The target is the Aste57867_19251 protein from Saprolegniaceae.

Target sequence: MVMPVVYEVLNRCADAAAAAALLKYMQEGHHEDMLNTGCFTKSEFEQCAPTIFRSRYVAATQADLDRYLAEHAAAMRDDFQVQFPTGEVVCERMTWTSIGSFGDTAHQ

Starting minibinder sequence: SQQDQELQAMLRMFLRFMRMMRRFINEFVEDPQIKQMLLQMLQQIYQMFMAMYRQAAAQQKGGGDKDKKKKKKKKDQ

Predicted structure:
């Protein structure tokens, strides 16, 4: 059985102006561009503070994520750099694989 | 940095074009077999563009140091 992998990008914005620009960038098309690579089956865009955001992209397999990193990631990072050229948004990137699932979600 | 700005503008226009075409196909093409065929054709165009983009970007950014003996130790950002 091949397990899904989550590709996560955390965005820390320097100020409210950068956060507003990041929100616009993400909502106007970037998640769609990521899905359009064909490497991810879904995504989530989340916020934990006024200037801290997270994008989570689900790849059906590790091979799909590897293909994204090899064939698409540089282009997507170039596009991001054009939009945020002065370091006003710091990105952290990591990969998650489930190692356990706990709790009963089958309608108790 | 005239070298990268035109390539990056082309990338941004291409990404926008791909979004518009997928949205159009998904919204207005009703036959699921035709829809799938059109989306597969778009994906092939996308892959060809991204391959071209990677080659062009590497040529413009390759060997920033004239010392090519250290080129194999260059990091990727």
């Amino acid at each position: 059985m091949v397990m899904p992998v989550v590709y996560e990008v955390l965005n820390r914005c320097a100020d409210a102006a950068a956060a507003a620009a990041l929100l616009k960038y993400m909502q106007e098309g970037h998640h769609e561009d990521m899905l359009n690579t064909g490497c991810f089956t879904k995504s989530e865009f989340e916020q934990c503070a006024p200037t801290i955001f997270r994008s989570r992209y689900v790849a059906a397999t590790q091979a799909d994520l590897d293909r994204y990193l090899a064939e698409h990631a540089a282009a997507m990072r170039d596009d991001f750099q054009v939009q945020f050229p002065t370091g006003e948004v710091v990105c952290e990137r990591m990969t998650w694989t489930s190692i356990g699932s706990f709790g009963d979600t089958a309608h108790q | 940095s005239q070298q990268d700005q035109e390539l990056q503008a082309m990338l941004r226009m291409f990404l926008r074009f791909m979004r518009m075409m997928r949205r159009f196909i998904n919204e207005f093409v009703e036959d699921p077999q035709i829809k799938q065929m059109l989306l597969q054709m778009l994906q092939q165009i996308y892959q060809m563009f991204m391959a071209m983009y990677r080659q062009a970007a590497a040529q413009q950014k390759g060997g920033g140091d004239k010392d090519k003996k250290k080129k194999k130790k260059k990091k990727d950002q």

Every statement about binding is a prediction drawn from a modelled interface, with structures and outcomes alike computed rather than measured.

## Variant 1: Q5L

Q5L leaves predicted affinity essentially unchanged. Position 5 lies in the binder's first helix, where neither glutamine nor leucine keeps a steady contact with the target, so the added hydrophobic surface seems to go unused. The starting design remains the best so far.

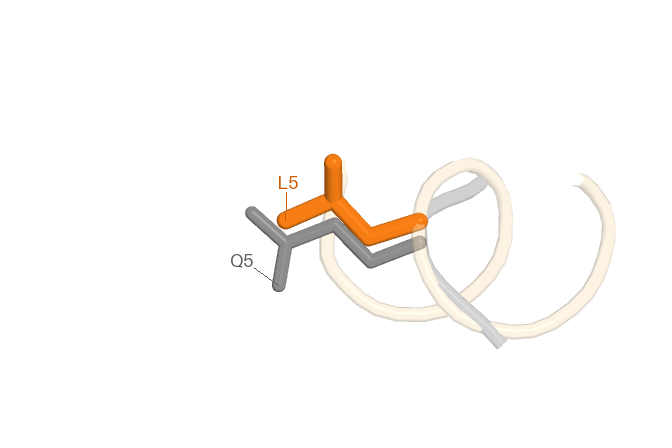
Q5L is shown with the old side chain gray and the new one orange; target residues, blue in close-ups, are too distant to appear here. Throughout, dashed lines are the polar contacts of just the one model drawn; the text counts only contacts that most of the models share.

## Variant 2: Q8D+R54A+Q77R

With Q8D+R54A+Q77R, predicted affinity is far lower. Binder Asp8 still rests against target Val82, as glutamine did, but brings a negative charge close to target Asp78. In the binder's second helix, Ala54 gives up the arginine's packing and backbone hydrogen bond with target Glu71. Binder position 77 stays off the interface. Repulsion and the lost hydrogen bond are both plausible causes, and this variant cannot separate them.

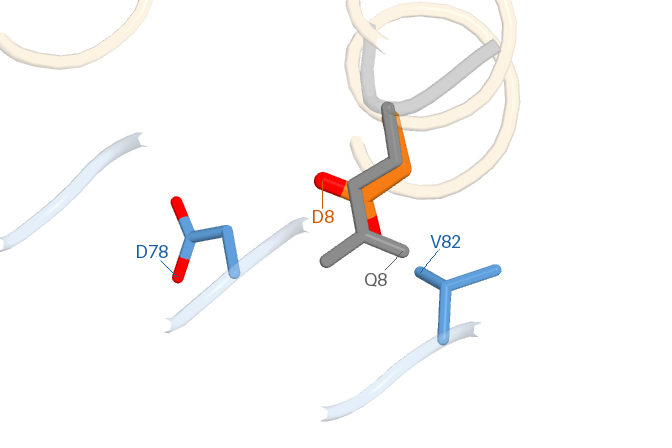
Q8D is shown beside target Asp78 and Val82.

## Variant 3: D4M+Q5L+R22N

D4M+Q5L+R22N gives higher predicted affinity and becomes the best design so far. Binder Asn22 still packs against target Asn36, though without the arginine's hydrogen bond. Binder Met4 grazes target Asp78, Leu5 has no steady partner, and the unchanged Tyr46 gains a hydrogen bond to the backbone of target Asp33.

Removing the binder's Asp4 near an acidic patch may help. Q5L made no difference alone, which points toward the other changes, but neither is tested separately.

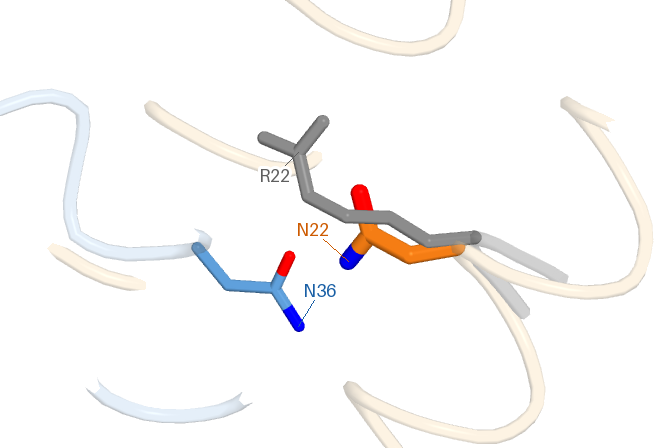
R22N is shown with target Asn36.

## Variant 4: L11F+L15A+R23Y

L11F+L15A+R23Y makes predicted affinity much lower, and the binder can no longer be placed reliably. In the best design so far, Leu11 lies against target Ala75, Leu15 meets target Asp33 and Asp79, and Arg23 forms a salt bridge with target Glu32 and a hydrogen bond to the backbone of target Glu28. Phenylalanine may crowd the first site, alanine may leave a gap at the second, and tyrosine cannot supply the charge at the third.

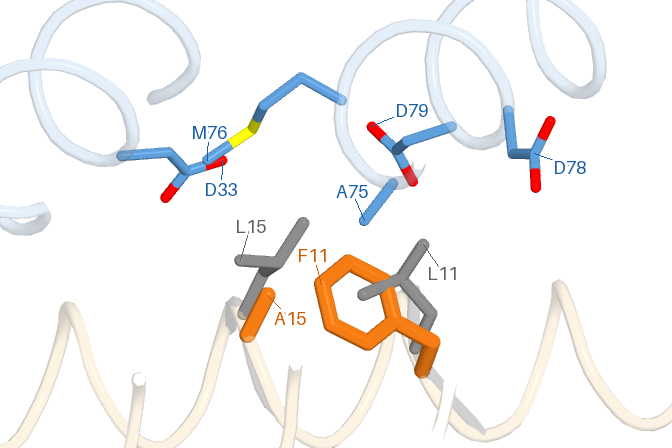
L11F and L15A are laid onto the earlier design's pose, near target Asp33, Ala75, Met76, Asp78 and Asp79.

## Variant 5: Q8V

After Q8V, predicted affinity is higher, and the change is carried forward. Binder Gln8 packed against target Val82, whereas valine lies against both Val82 and Asp78. Its neighbours on the binder also engage: Met4 settles against target Asp78, Leu5 reaches target Val82, and Arg12 hydrogen-bonds to the backbone of target Asp79.

A compact nonpolar side chain appears to seat this end of the helix more snugly. That seems to outweigh losses elsewhere, including the hydrogen bonds from binder Arg19 and Tyr46 to the target backbone.

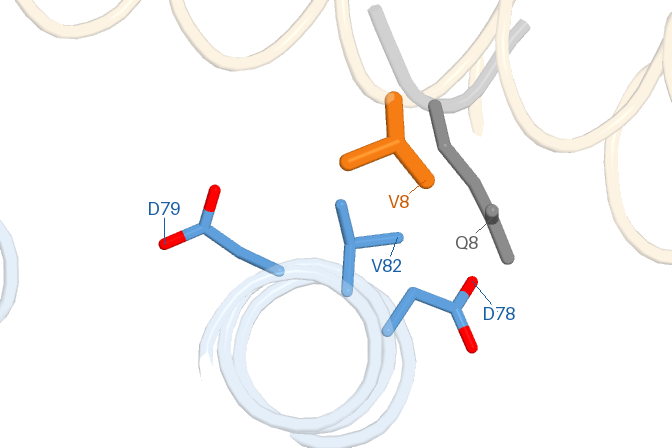
Q8V is shown with target Asp78, Asp79 and Val82.

## Variant 6: L15I+Q43K+Y53K

For L15I+Q43K+Y53K, predicted affinity is far lower, and no dependable pose emerges. Beforehand, binder Leu15 lies against target Asp33 and Met76, Gln43 hydrogen-bonds to the backbone of target Thr37, and Tyr53 covers target Ala75 while hydrogen-bonding to Asp78. Isoleucine branches closer to the backbone than leucine, and lysine lacks tyrosine's flat ring. Any attraction between the new lysines and this acidic surface is apparently too little to compensate.

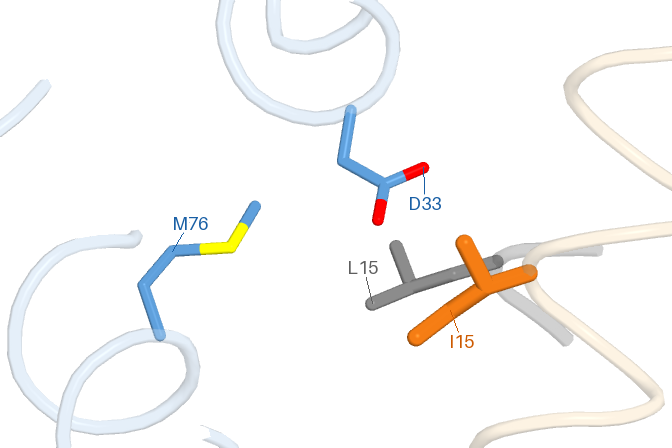
L15I is laid onto the earlier design's pose beside target Asp33 and Met76.

## Variant 7: L11Q+K72D+K75N

L11Q+K72D+K75N has higher predicted affinity, and all three changes join the best design so far. Binder Gln11 keeps the leucine's packing against target Ala75 and adds a hydrogen bond to that residue's backbone. Binder Gln43 and Tyr46 pick up contacts with target Asn36, while Met4, Arg12 and Arg19 give up some of their own contacts.

The new hydrogen bond at position 11 is a tempting explanation, but its effect is not isolated. Binder positions 72 and 75 have no steady target contact, yet their changes make the binder less positive and could act indirectly.

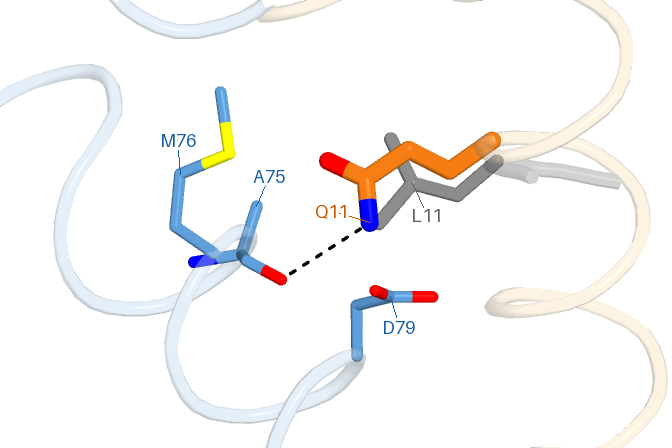
L11Q is shown with target Ala75, Met76 and Asp79.

## Variant 8: Y53K

Y53K alone gives much lower predicted affinity. Binder Tyr53 packs against target Ala75 and hydrogen-bonds to Asp78, whereas lysine only brushes Ala75 and forms no salt bridge with the aspartate. The neighbouring binder Arg54 also loses its hold on target Glu71. The rigid ring probably braces this part of the second helix while positioning its hydroxyl, a job that a flexible chain does poorly even with a complementary charge.

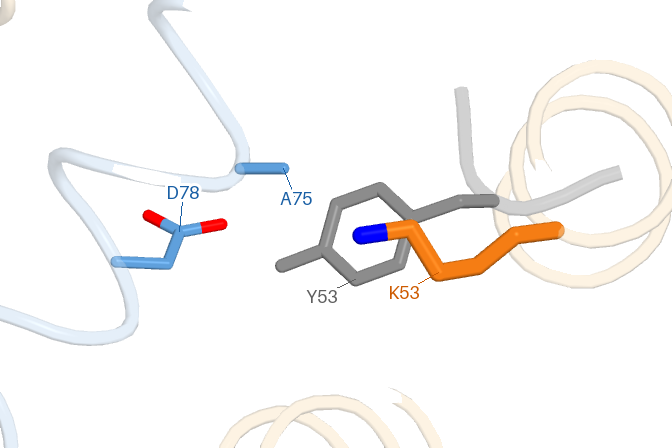
Y53K is shown beside target Ala75 and Asp78.

## Variant 9: L15R+R19H+R23N

With L15R+R19H+R23N, predicted affinity is far lower and the binder's placement becomes uncertain. The changes remove the salt bridges from binder Arg19 to target Asp33 and from binder Arg23 to target Glu32. Histidine, usually neutral, and asparagine are shorter and unlikely to replace them. Binder Arg15 might seem a partner for Asp33, but it puts a long, charged group where leucine packed, and may add to the damage.

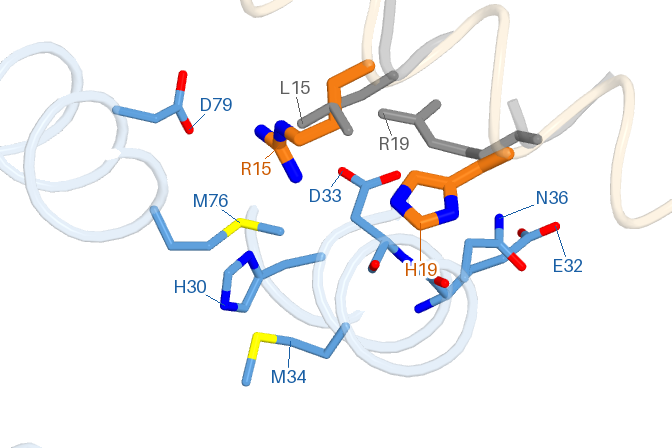
R19H and L15R are laid onto the earlier design's pose, among target residues including Glu32, Asp33, Met76 and Asp79.

## Variant 10: R19L+Q47N+R54K

R19L+Q47N+R54K leads to much lower predicted affinity and a different pose. Binder Arg19 had packed against target Gly29 and Glu32 and paired with Asp33; leucine instead lies against target Asp33 and Met76, with no charge to offer. Binder Lys54 does not keep the arginine's contacts with target Glu71, and position 47 has no steady partner in either form. Because the whole binder shifts, the loss at position 54 need not be due to lysine itself.

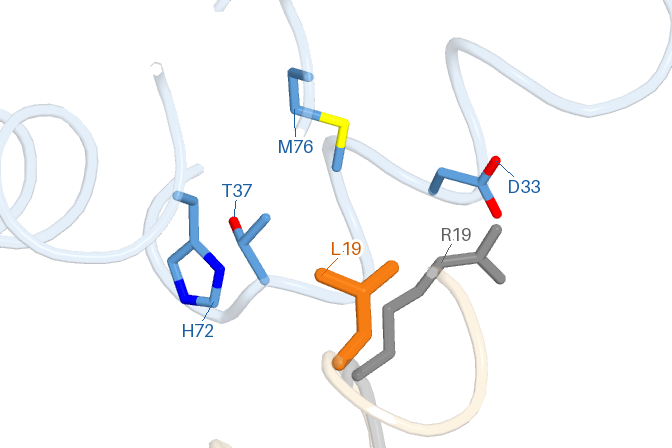
R19L is shown with the old binder laid onto the new pose, near target Asp33, Thr37, His72 and Met76.

## Variant 11: Q11L+M18N+Y46F

Q11L+M18N+Y46F leaves predicted affinity about level and is not carried forward. Binder Leu11 retains the packing against target Ala75 but loses the backbone hydrogen bond. Binder Phe46 keeps the tyrosine's contacts with target Thr37 and His72 while losing Asn36, and position 18 only skims target Asn36 before and after.

The ring at position 46 thus seems to matter more than its hydroxyl. Unless the changes offset one another, the result also cautions against crediting the gain in variant 7 to the Gln11 hydrogen bond alone.

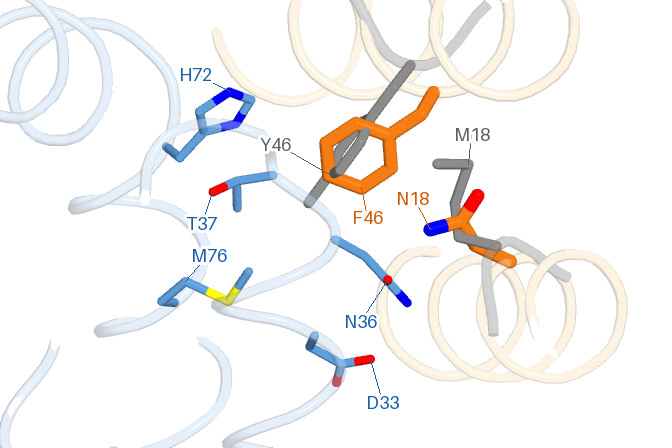
Y46F and M18N are shown with target Asp33, Asn36, Thr37, His72 and Met76.

## Variant 12: L5F+V8L+R12G

Under L5F+V8L+R12G, predicted affinity is far lower, with no trustworthy pose. In the best design so far, Leu5 and Val8 gather around target Val82, while Arg12 forms a salt bridge with target Asp79 and a hydrogen bond to Gln83. Larger side chains at positions 5 and 8 may spoil the close fit. Glycine removes the arginine's interactions and also tends to destabilize helices, so several causes are possible.

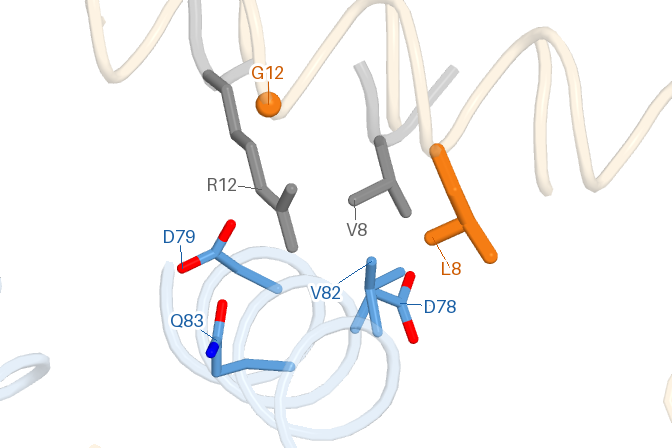
V8L and R12G are shown with target Asp78, Asp79, Val82 and Gln83.

## Variant 13: L15D

L15D by itself makes predicted affinity much lower and leaves the binder without a reliable placement. Binder Leu15 packs against target Asp33, so aspartate would put one carboxylate beside another while removing nonpolar surface. Repulsion and the cost of stripping water from a charge are likely explanations. A position that faces an acidic residue can still be well served by a hydrocarbon side chain.

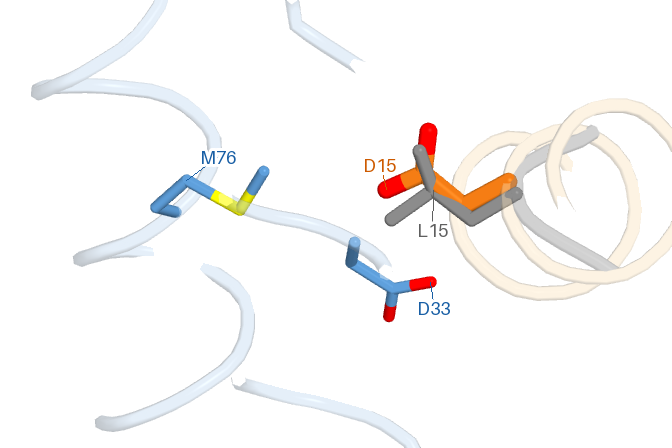
L15D is laid onto the earlier design's pose next to target Asp33 and Met76.

## Variant 14: Q43L

Q43L makes no appreciable difference to predicted affinity, so glutamine stays. Binder Gln43 hydrogen-bonds to the backbone of target Asn36, whereas leucine makes only glancing contact with target Asn36, Thr37 and Gly38. This hydrogen bond appears to contribute little, perhaps because water can satisfy the same groups nearly as well.

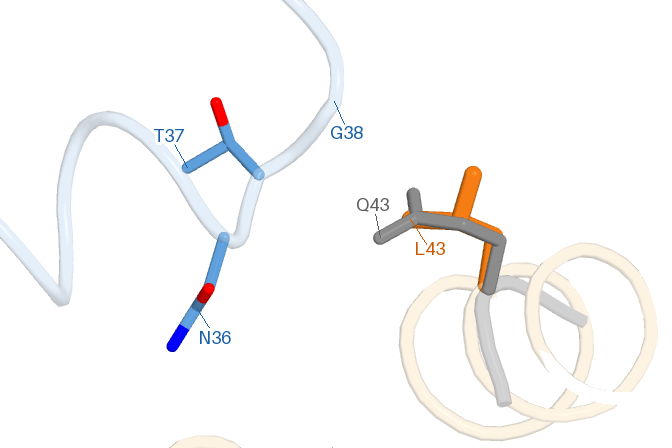
Q43L is shown with target Asn36, Thr37 and Gly38.

## Variant 15: Q11A

With Q11A, predicted affinity is far lower, and the pose is no longer well defined. Alanine removes most of the binder side chain that packs against target Ala75 and hydrogen-bonds to its backbone. Leucine also lacks that hydrogen bond but is tolerated in variant 11, so the likelier requirement at position 11 is enough bulk to fill the space.

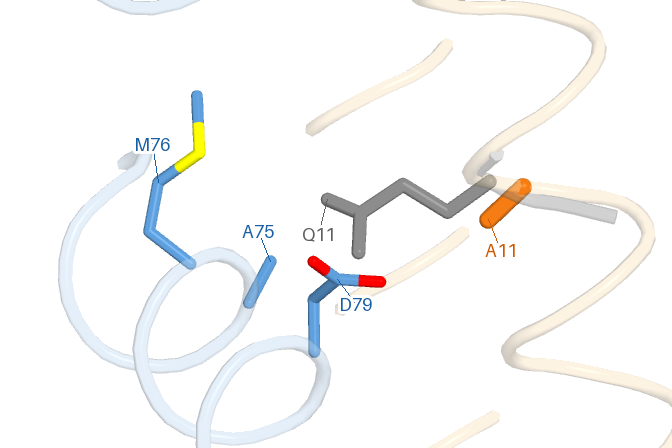
Q11A is laid onto the earlier design's pose near target Ala75, Met76 and Asp79.

## Variant 16: L15F+N22L+Y53D

L15F+N22L+Y53D yields much lower predicted affinity and no convincing placement. Phenylalanine may be too large for the space that binder Leu15 occupies beside target Asp33, and Leu22 removes a polar group next to target Asn36. Binder Asp53 replaces the ring on target Ala75 with a negative charge that would lie near Asp78. Variant 8 suggests that losing this tyrosine could be enough, leaving the cost of the other changes unknown.

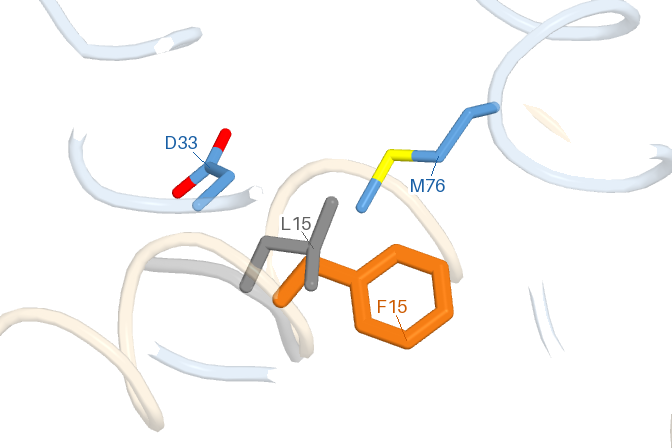
L15F is laid onto the earlier design's pose with target Asp33 and Met76.

## Variant 17: L5Q+Y46R+Q47L

For L5Q+Y46R+Q47L, predicted affinity is far lower. Binder Gln5 loses the leucine's contact with target Val82. Binder Arg46 still meets target Asn36 and His72 and adds a hydrogen bond to the Asn36 backbone, but gives up Thr37. Binder Leu47 gains only faint contact with target Glu71 and His72, while Met50 no longer packs against that histidine.

Lost packing seems to outweigh the new contacts. Position 5 may share the blame despite variant 1, since its leucine reaches the target only after Q8V.

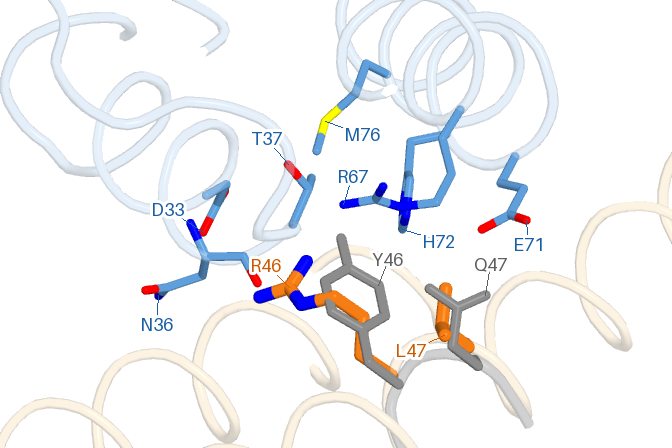
Y46R and Q47L are shown among target residues including Asn36, Thr37, Glu71 and His72.

## The final design

The best design overall is variant 7, which carries D4M+Q5L+Q8V+L11Q+R22N+K72D+K75N. Its predicted affinity is far higher than that of the starting design, and its interface is modelled with confidence.

Final sequence: SQQMLELVAMQRMFLRFMRMMNRFINEFVEDPQIKQMLLQMLQQIYQMFMAMYRQAAAQQKGGGDKDKKKKDKKNDQ

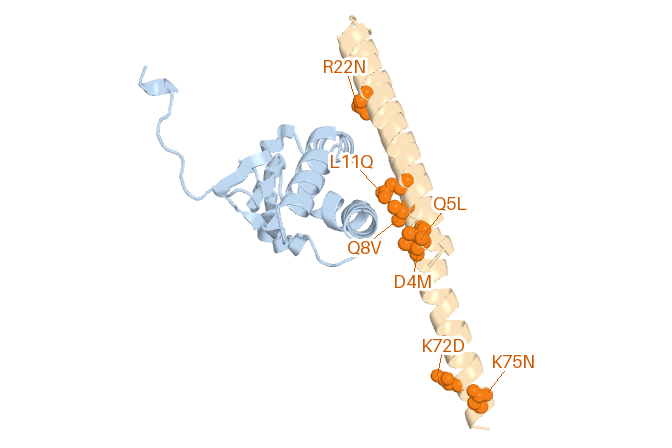
The final complex is shown with the target pale blue, the binder pale orange and the side chains that differ from the start as orange spheres.

## What this target wants

The predictions favor a binder whose two helices combine close packing with well-placed arginines against an acidic surface. On the first helix, single changes support a compact valine at position 8 against target Val82, a side chain larger than alanine at position 11 against target Ala75, and leucine over aspartate at position 15. Glutamine and leucine both appear to fit position 11. Binder Arg12, Arg19 and Arg23 pair with target Asp79, Asp33 and Glu32, respectively, and seem worth keeping, although each is replaced only alongside other changes.

On the second helix, the clearest preference is for Tyr53, with its ring against target Ala75 and its hydrogen bond to Asp78. Less direct evidence supports an aromatic ring at position 46 and methionine at 50 against target His72, and arginine at 54 against target Glu71. Position 43 accepts glutamine or leucine.

The predictions argue against acidic side chains at binder position 15 and probably at 8 and 53, against trimming the packed side chains at 11 and perhaps 15, and against trading an interface ring for a positive charge simply because the target is acidic.